Student: The target is the energy transducer TonB from Xanthomonas: MDVLPIEMAEYRKVSQPNYLREARDAGEQGIVIVRVLVDELGYPKGLKVMRSTAGQLLTAEALRAISTWQFKPAMRNGNAVKGALLVPIYFFLDGMPPSLKQWRSMGGSQRPDA

The starting binder is a nanobody: QVQLQESGGGLVQAGGSLRLSCAASGSIISEYSMGWYRQAPGKQRELVAHSLQYGRTYYADSVKGRFTISRDNAKNTVYLQMNSLKPEDTAVYYCNADGFVDSDGVGDYWGQGTQVTVSS

Predicted starting complex, target first:
Amino acid sequence: MDVLPIEMAEYRKVSQPNYLREARDAGEQGIVIVRVLVDELGYPKGLKVMRSTAGQLLTAEALRAISTWQFKPAMRNGNAVKGALLVPIYFFLDGMPPSLKQWRSMGGSQRPDA
Amino acid sequence: QVQLQESGGGLVQAGGSLRLSCAASGSIISEYSMGWYRQAPGKQRELVAHSLQYGRTYYADSVKGRFTISRDNAKNTVYLQMNSLKPEDTAVYYCNADGFVDSDGVGDYWGQGTQVTVSS
């Protein structure tokens, strides 16, 4: 039975992306979808931006933050194997953010647009 | 395609040092996570050290404090400095590059290996 790599939620909380002041002052916000290659030990060996509705500063910060995380590796018949997953990073300014449903339909839980 | 060529292996007495080199061609190493693995006869290949794409490094517990992985982007080369060598470090050492190669492609490249033998 094959199991895809899994994000370990504690890393998102303790090593979360910083909403850089320069980005906040420039009004940057949005979603960054990063494809992460996870090795058999759970290390993120490759990162690629599949979609970003955020600015350049926030996109770079998403990559930096994810690079500090560890993941549960993919499994094939009980053996750890390399695999990839999509990791969404959300940046919202003050005020009423779009609903989580809106952000998910924009690419949060789905693959980026072709 | 990325090609990797290891060098610098050899025979060394316990307590000695060696520096392994891994020259890359076909792409630049800054696009990849680079690593060193080793395999002793009759054993499975194991991670020794890796240098992730964004500069983070990790080491196996058995080599921590004795081995150092480093990069020279100008020479497109990765190094493994091995100090305080022990007979149990005897193995073939392999260089590895992991990463994405295009929109959906995944690269997983290996060199042919270089033998390190540590005599007691």

How does it sit on the target?

Tutor: All structures and outcomes here are predictions, so experiments might disagree. Numbering is sequential along each chain, not an antibody scheme. The binder's Ser33 in CDR1, His50 and Leu52 in CDR2, and Asp98 in CDR3 surround target Lys45. CDR2 also reaches a target helix, while Phe100 in CDR3 lies across the target's strands.

Student: Does changing Ser33 to Thr and Asp104 to Glu impair binding?

Tutor: Yes, predicted binding is impaired. Ser33 hydrogen-bonds to the backbone of target Lys45, while Asp104 in CDR3 only grazes target Arg35 and Met50. The mutant cannot be placed reliably, and this pair does not separate the two effects.

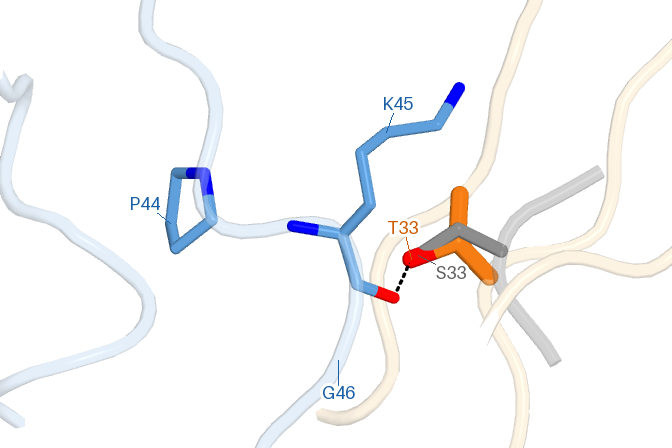
Ser33 to Thr near target Pro44, Lys45 and Gly46, with the old side chain gray, the new one orange and target residues blue. Throughout, dashed lines are the polar contacts of just the one model drawn; the text counts only contacts that most of the models share.

Student: Suppose Phe100 to Gln were present. Would the nanobody become a poorer binder?

Tutor: Yes, a poorer one is predicted. The ring covers target Arg35, Val36, Leu37, Gly46, Leu47 and Lys48. The mutant's position is uncertain, but a flexible, polar amide probably replaces that broad surface poorly.

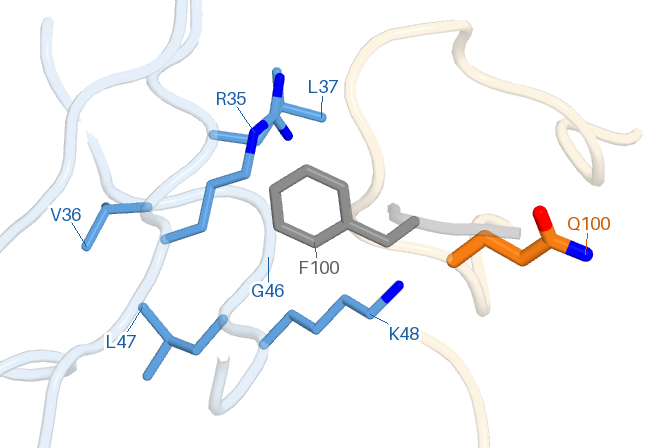
Phe100 to Gln beside target Arg35 through Leu37 and Gly46 through Lys48.

Student: Does Arg56 to Gln leave affinity intact?

Tutor: Predicted affinity actually increases. In CDR2, arginine rests against Thr68 of the target helix, and glutamine touches Ser67 too. A shorter, neutral side chain may suit these small polar residues better. This mutant becomes the parent sequence.

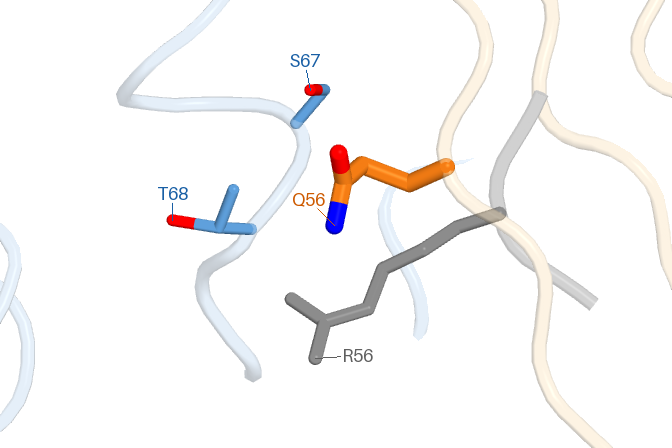
Arg56 to Gln beside target Ser67 and Thr68.

Student: Which direction does affinity move with Ser33 to Thr alone?

Tutor: Sharply downward, in the prediction. No dependable structure emerges, but serine lies against target Lys45, where threonine's extra methyl group may crowd the backbone hydrogen bond.

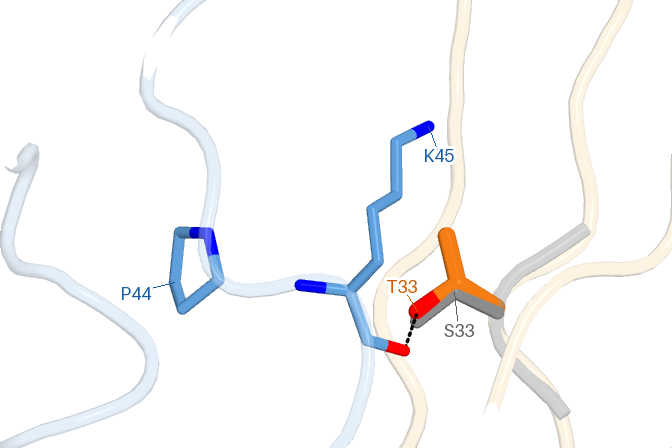
Ser33 to Thr beside target Pro44 and Lys45.

Student: Does changing Tyr58 to Asn and Asp98 to Glu impair binding?

Tutor: No, it greatly improves predicted binding. Asn58 in CDR2 touches target Tyr43, as tyrosine does. Glu98 keeps the salt bridges to target Lys45 and Lys82 and adds packing against Leu37 and Lys82, although the target's like-charged Asp39 stays close. Binder Gln53 also regains a hydrogen bond to the backbone of target Leu47, present in the starting design. Glutamate's longer reach may help, but neither mutation is tested alone. Both enter the parent sequence.

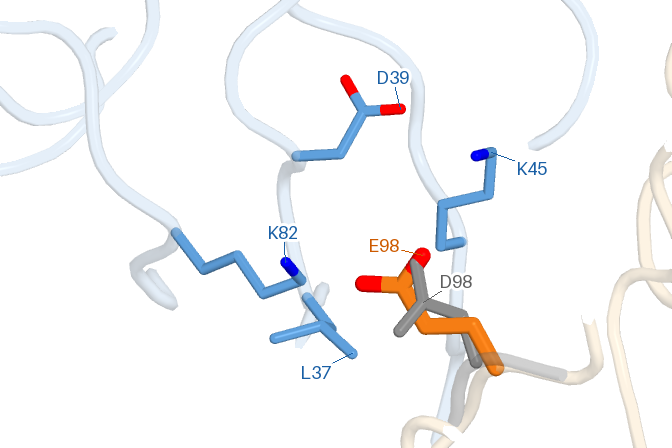
Asp98 to Glu among target Leu37, Asp39, Lys45 and Lys82.

Student: Suppose Ser33 to Val were present. Would this be a poorer binder?

Tutor: Yes, a much poorer one is expected, with no trustworthy placement. Valine branches like threonine and has no hydroxyl to offer the backbone of target Lys45, so both shape and chemistry may count against it.

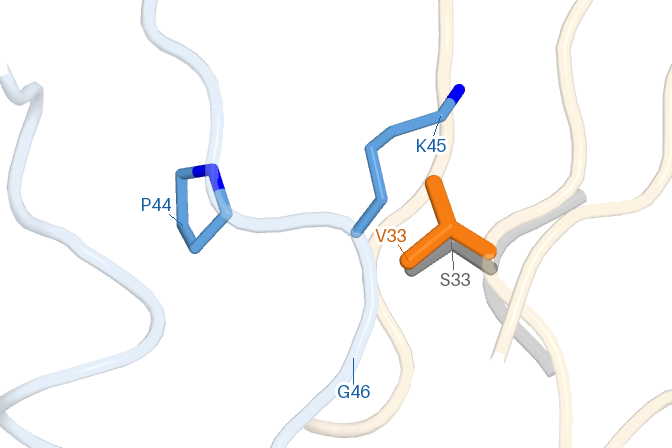
Ser33 to Val near target Pro44, Lys45 and Gly46.

Student: Do Glu98 to Asp and Phe100 to Asp leave affinity intact?

Tutor: No, computed affinity drops steeply, and the bound arrangement is unresolved. One mutation shortens the acid reaching target Lys45 and Lys82, and the other replaces the ring on the strands with a charge that is costly to bury. Either could contribute.

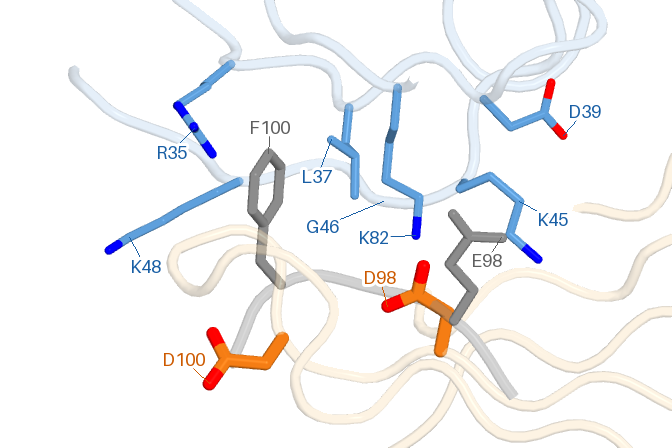
Glu98 to Asp and Phe100 to Asp near target Arg35, Leu37, Lys45, Lys48 and Lys82.

Student: Which way does affinity move with Leu52 to Tyr?

Tutor: Far downward, by prediction. Leucine fits against target Pro44 and Lys45. The larger, rigid ring may not fit there, though there is no reliable mutant structure to confirm that.

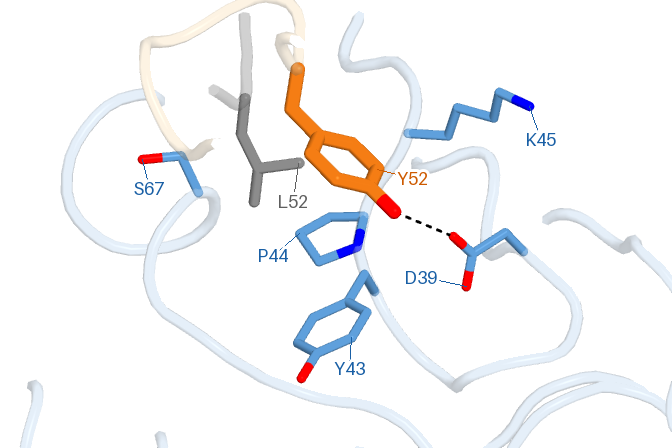
Leu52 to Tyr near target Tyr43, Pro44 and Lys45.

Student: Do Tyr54 to Asp and Glu98 to Asp impair binding?

Tutor: Yes, modelled binding is severely impaired. Tyr54 in CDR2 lies against target Leu47 and Leu63, an oily patch unlikely to welcome a carboxylate. The shorter acid at 98 may also lose packing. The mutant's placement is unclear, as is each mutation's share.

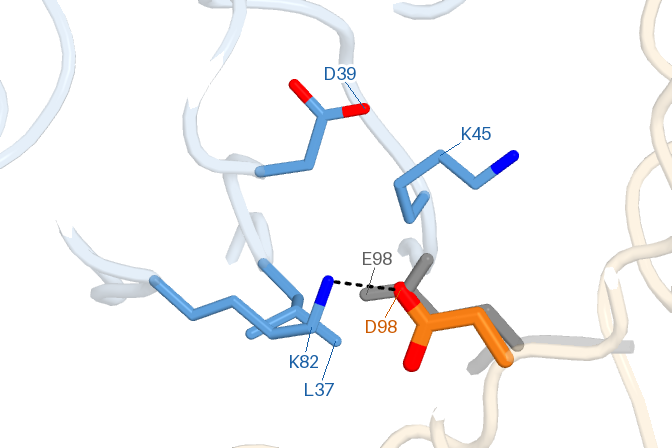
Glu98 to Asp among target Leu37, Asp39, Lys45 and Lys82.

Student: Suppose Ser33 to Glu were present. Would binding be poorer?

Tutor: Yes, far poorer in the prediction, with no convincing bound structure. An acid near target Lys45 sounds attractive, but serine bonds to that residue's backbone, and glutamate is probably too large for the space.

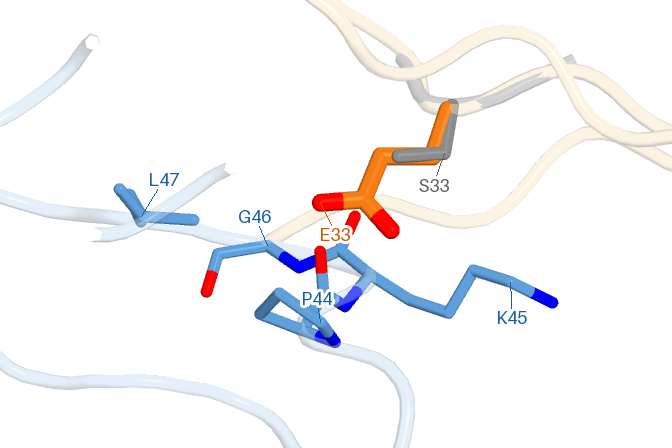
Ser33 to Glu, laid onto the parent's pose, near target Pro44, Lys45, Gly46 and Leu47.

Student: Does His50 to Ile leave affinity intact?

Tutor: No, predicted affinity drops greatly. Histidine touches target Tyr43 and Lys45, whereas isoleucine keeps only Lys45. The flat ring seems to suit this spot, and a new backbone hydrogen bond from binder Asp102 to target Lys48 does not compensate.

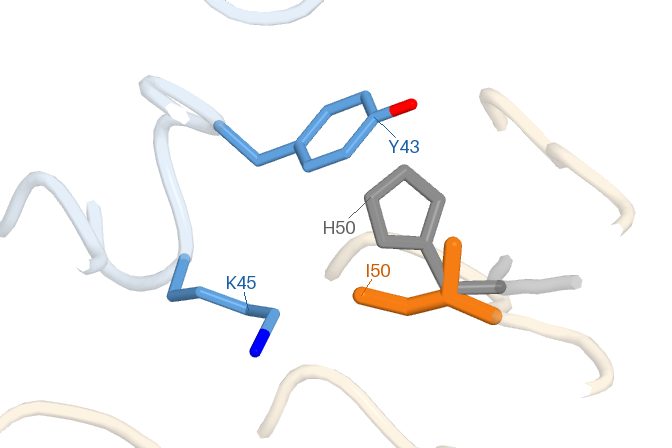
His50 to Ile beside target Tyr43 and Lys45.

Student: Which direction does affinity move with Tyr54 to Phe and Phe100 to Tyr?

Tutor: Downward, as computed. Phe54 still meets target Leu47 and Leu63. Tyr100 gains a hydrogen bond to the backbone of target Leu37 but loses contact with target Val36 and Leu47. The added hydroxyl may shift the ring, though removing the hydroxyl at 54 could matter too.

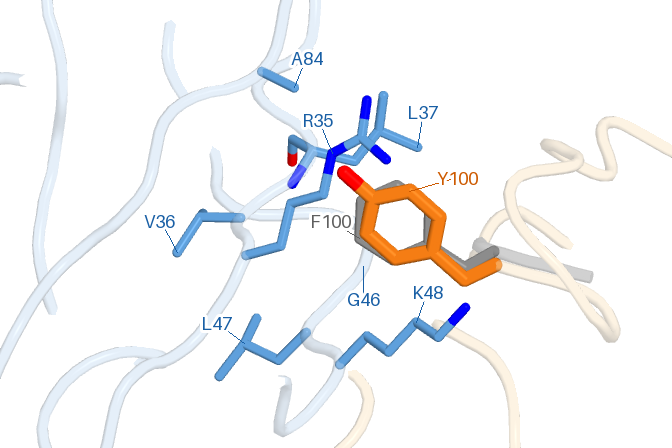
Phe100 to Tyr near target Arg35 through Leu37 and Gly46 through Lys48.

Student: Does Gln56 to Ser impair binding?

Tutor: No, predicted binding is about the same. Serine trades packing against target Ser67 and Thr68 for a hydrogen bond to the Ser67 backbone, apparently an even exchange. The parent sequence keeps glutamine.

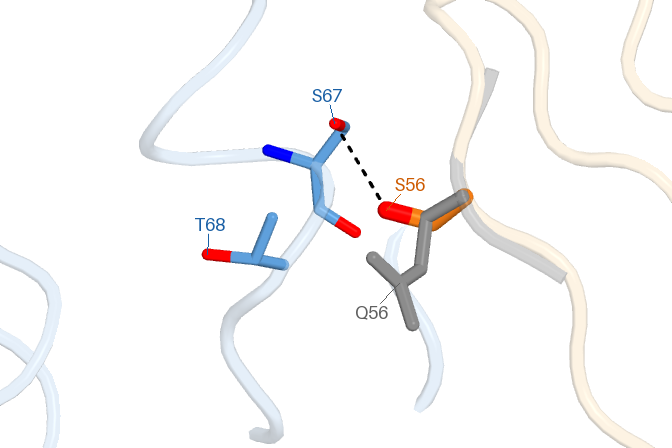
Gln56 to Ser beside target Ser67 and Thr68.

Student: Suppose Tyr54 to Ile and Glu98 to Tyr were present. Would this be a poorer binder?

Tutor: Yes, a far poorer one is predicted. Tyr98 still touches target Leu37, Lys45 and Lys82 but cannot form salt bridges. Ile54 keeps target Leu63 and exchanges Leu47 for Ser67. Elsewhere, binder His50 gains a hydrogen bond to target Lys45, and binder Phe100 loses target Val36. The missing charge is a plausible cause, but it is not isolated.

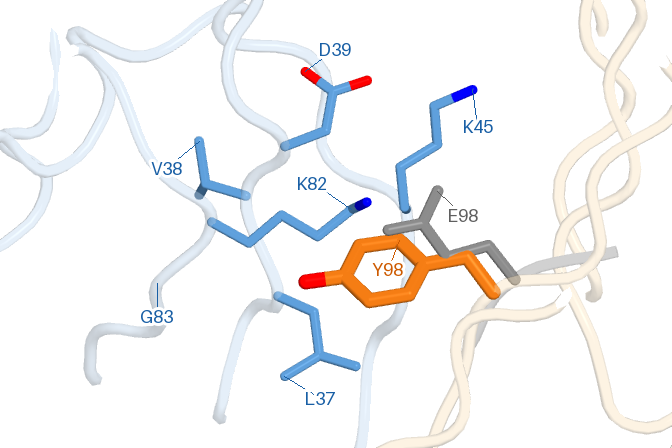
Glu98 to Tyr among target Leu37, Asp39, Lys45 and Lys82.

Student: Does Phe100 to Leu leave affinity intact?

Tutor: No, modelled affinity drops. Leucine retains target Arg35, Leu37, Gly46 and Leu47 but misses Val36 and Lys48. Although binder Asp102 gains a backbone hydrogen bond to target Lys48, the smaller hydrophobic side chain seems to cover too little.

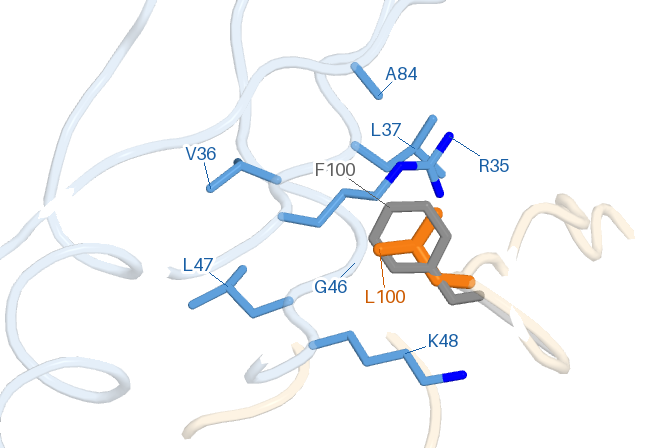
Phe100 to Leu near target Arg35 through Leu37 and Gly46 through Lys48.

Student: Which way does affinity move with Gln56 to Leu and Asn58 to Val?

Tutor: Steeply downward, by prediction. Leu56 loses target Thr68 and only brushes Ser67. Val58 still meets target Tyr43, but the binder's framework Leu47 parts from target Leu41. Binder Glu98 is no longer close to target Asp39, yet that relief is evidently insufficient. Polar side chains may suit these positions better, though their effects are not separated.

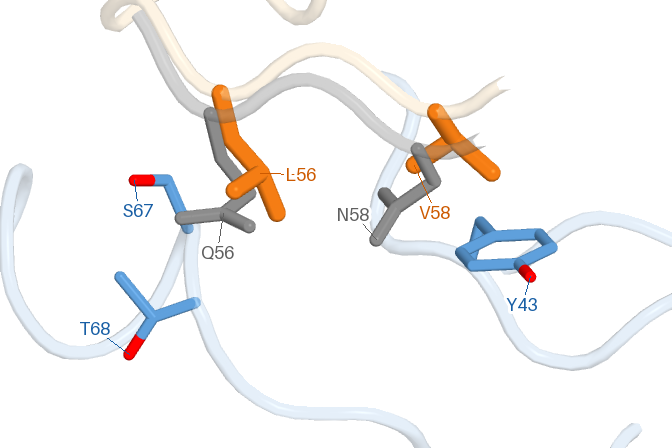
Gln56 to Leu and Asn58 to Val near target Tyr43, Ser67 and Thr68.

Student: Does Gln53 to Tyr impair binding?

Tutor: Yes, predicted binding is badly impaired. This CDR2 residue swaps its hydrogen bond to the backbone of target Leu47 for simple packing. Binder Tyr54 also loses target Leu47, and binder Gln56 loses target Ser67, suggesting that the bulky ring displaces the loop.

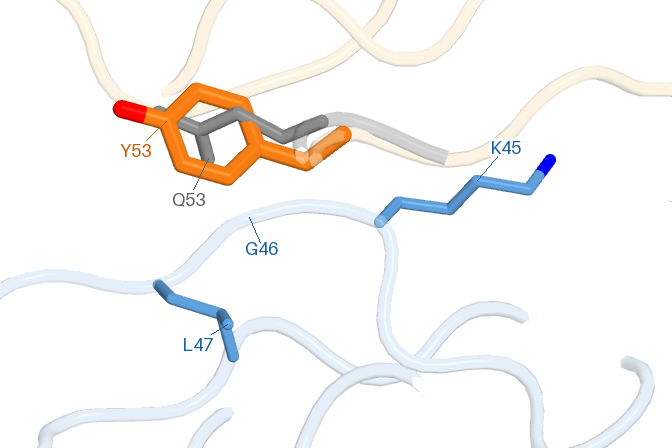
Gln53 to Tyr beside target Lys45, Gly46 and Leu47.

Student: Which design comes out best overall?

Tutor: The one carrying Arg56 to Gln, Tyr58 to Asn and Asp98 to Glu: QVQLQESGGGLVQAGGSLRLSCAASGSIISEYSMGWYRQAPGKQRELVAHSLQYGQTNYADSVKGRFTISRDNAKNTVYLQMNSLKPEDTAVYYCNAEGFVDSDGVGDYWGQGTQVTVSS

It is predicted to bind far better than the starting design, with moderate confidence in the modelled interface.

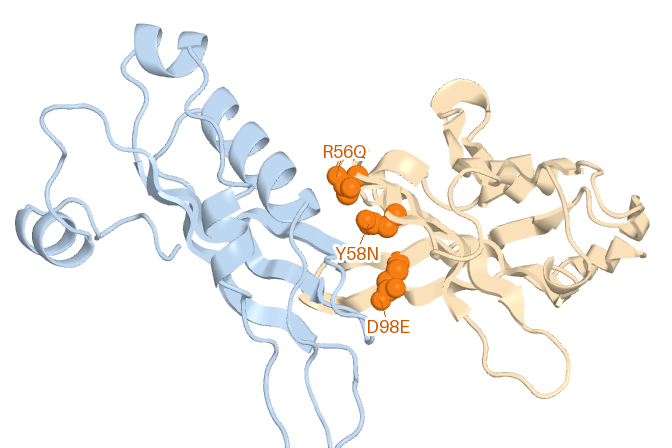
The final complex, with the target pale blue, the binder pale orange and side chains that differ from the start as orange spheres.

Student: What does this target want from a binder?

Tutor: The predictions favor a close fit around target Lys45, with a small serine at binder position 33, histidine at 50 and leucine at 52. They favor glutamate at 98, bridging target Lys45 and Lys82, in combination with asparagine at 58. Phenylalanine at 100 covers the strands best among the residues tried, and glutamine at 53 bonds to the target backbone. Tyrosine at 54 appears to suit target Leu47 and Leu63, though it is only changed in pairs. At 56, neutral, polar glutamine or serine suits the helix.

They disfavor branching or bulk at 33, isoleucine at 50, tyrosine at 52 or 53, and smaller or polar replacements at 100. A new hydrogen bond is no assurance of better predicted binding when existing packing is lost along with it.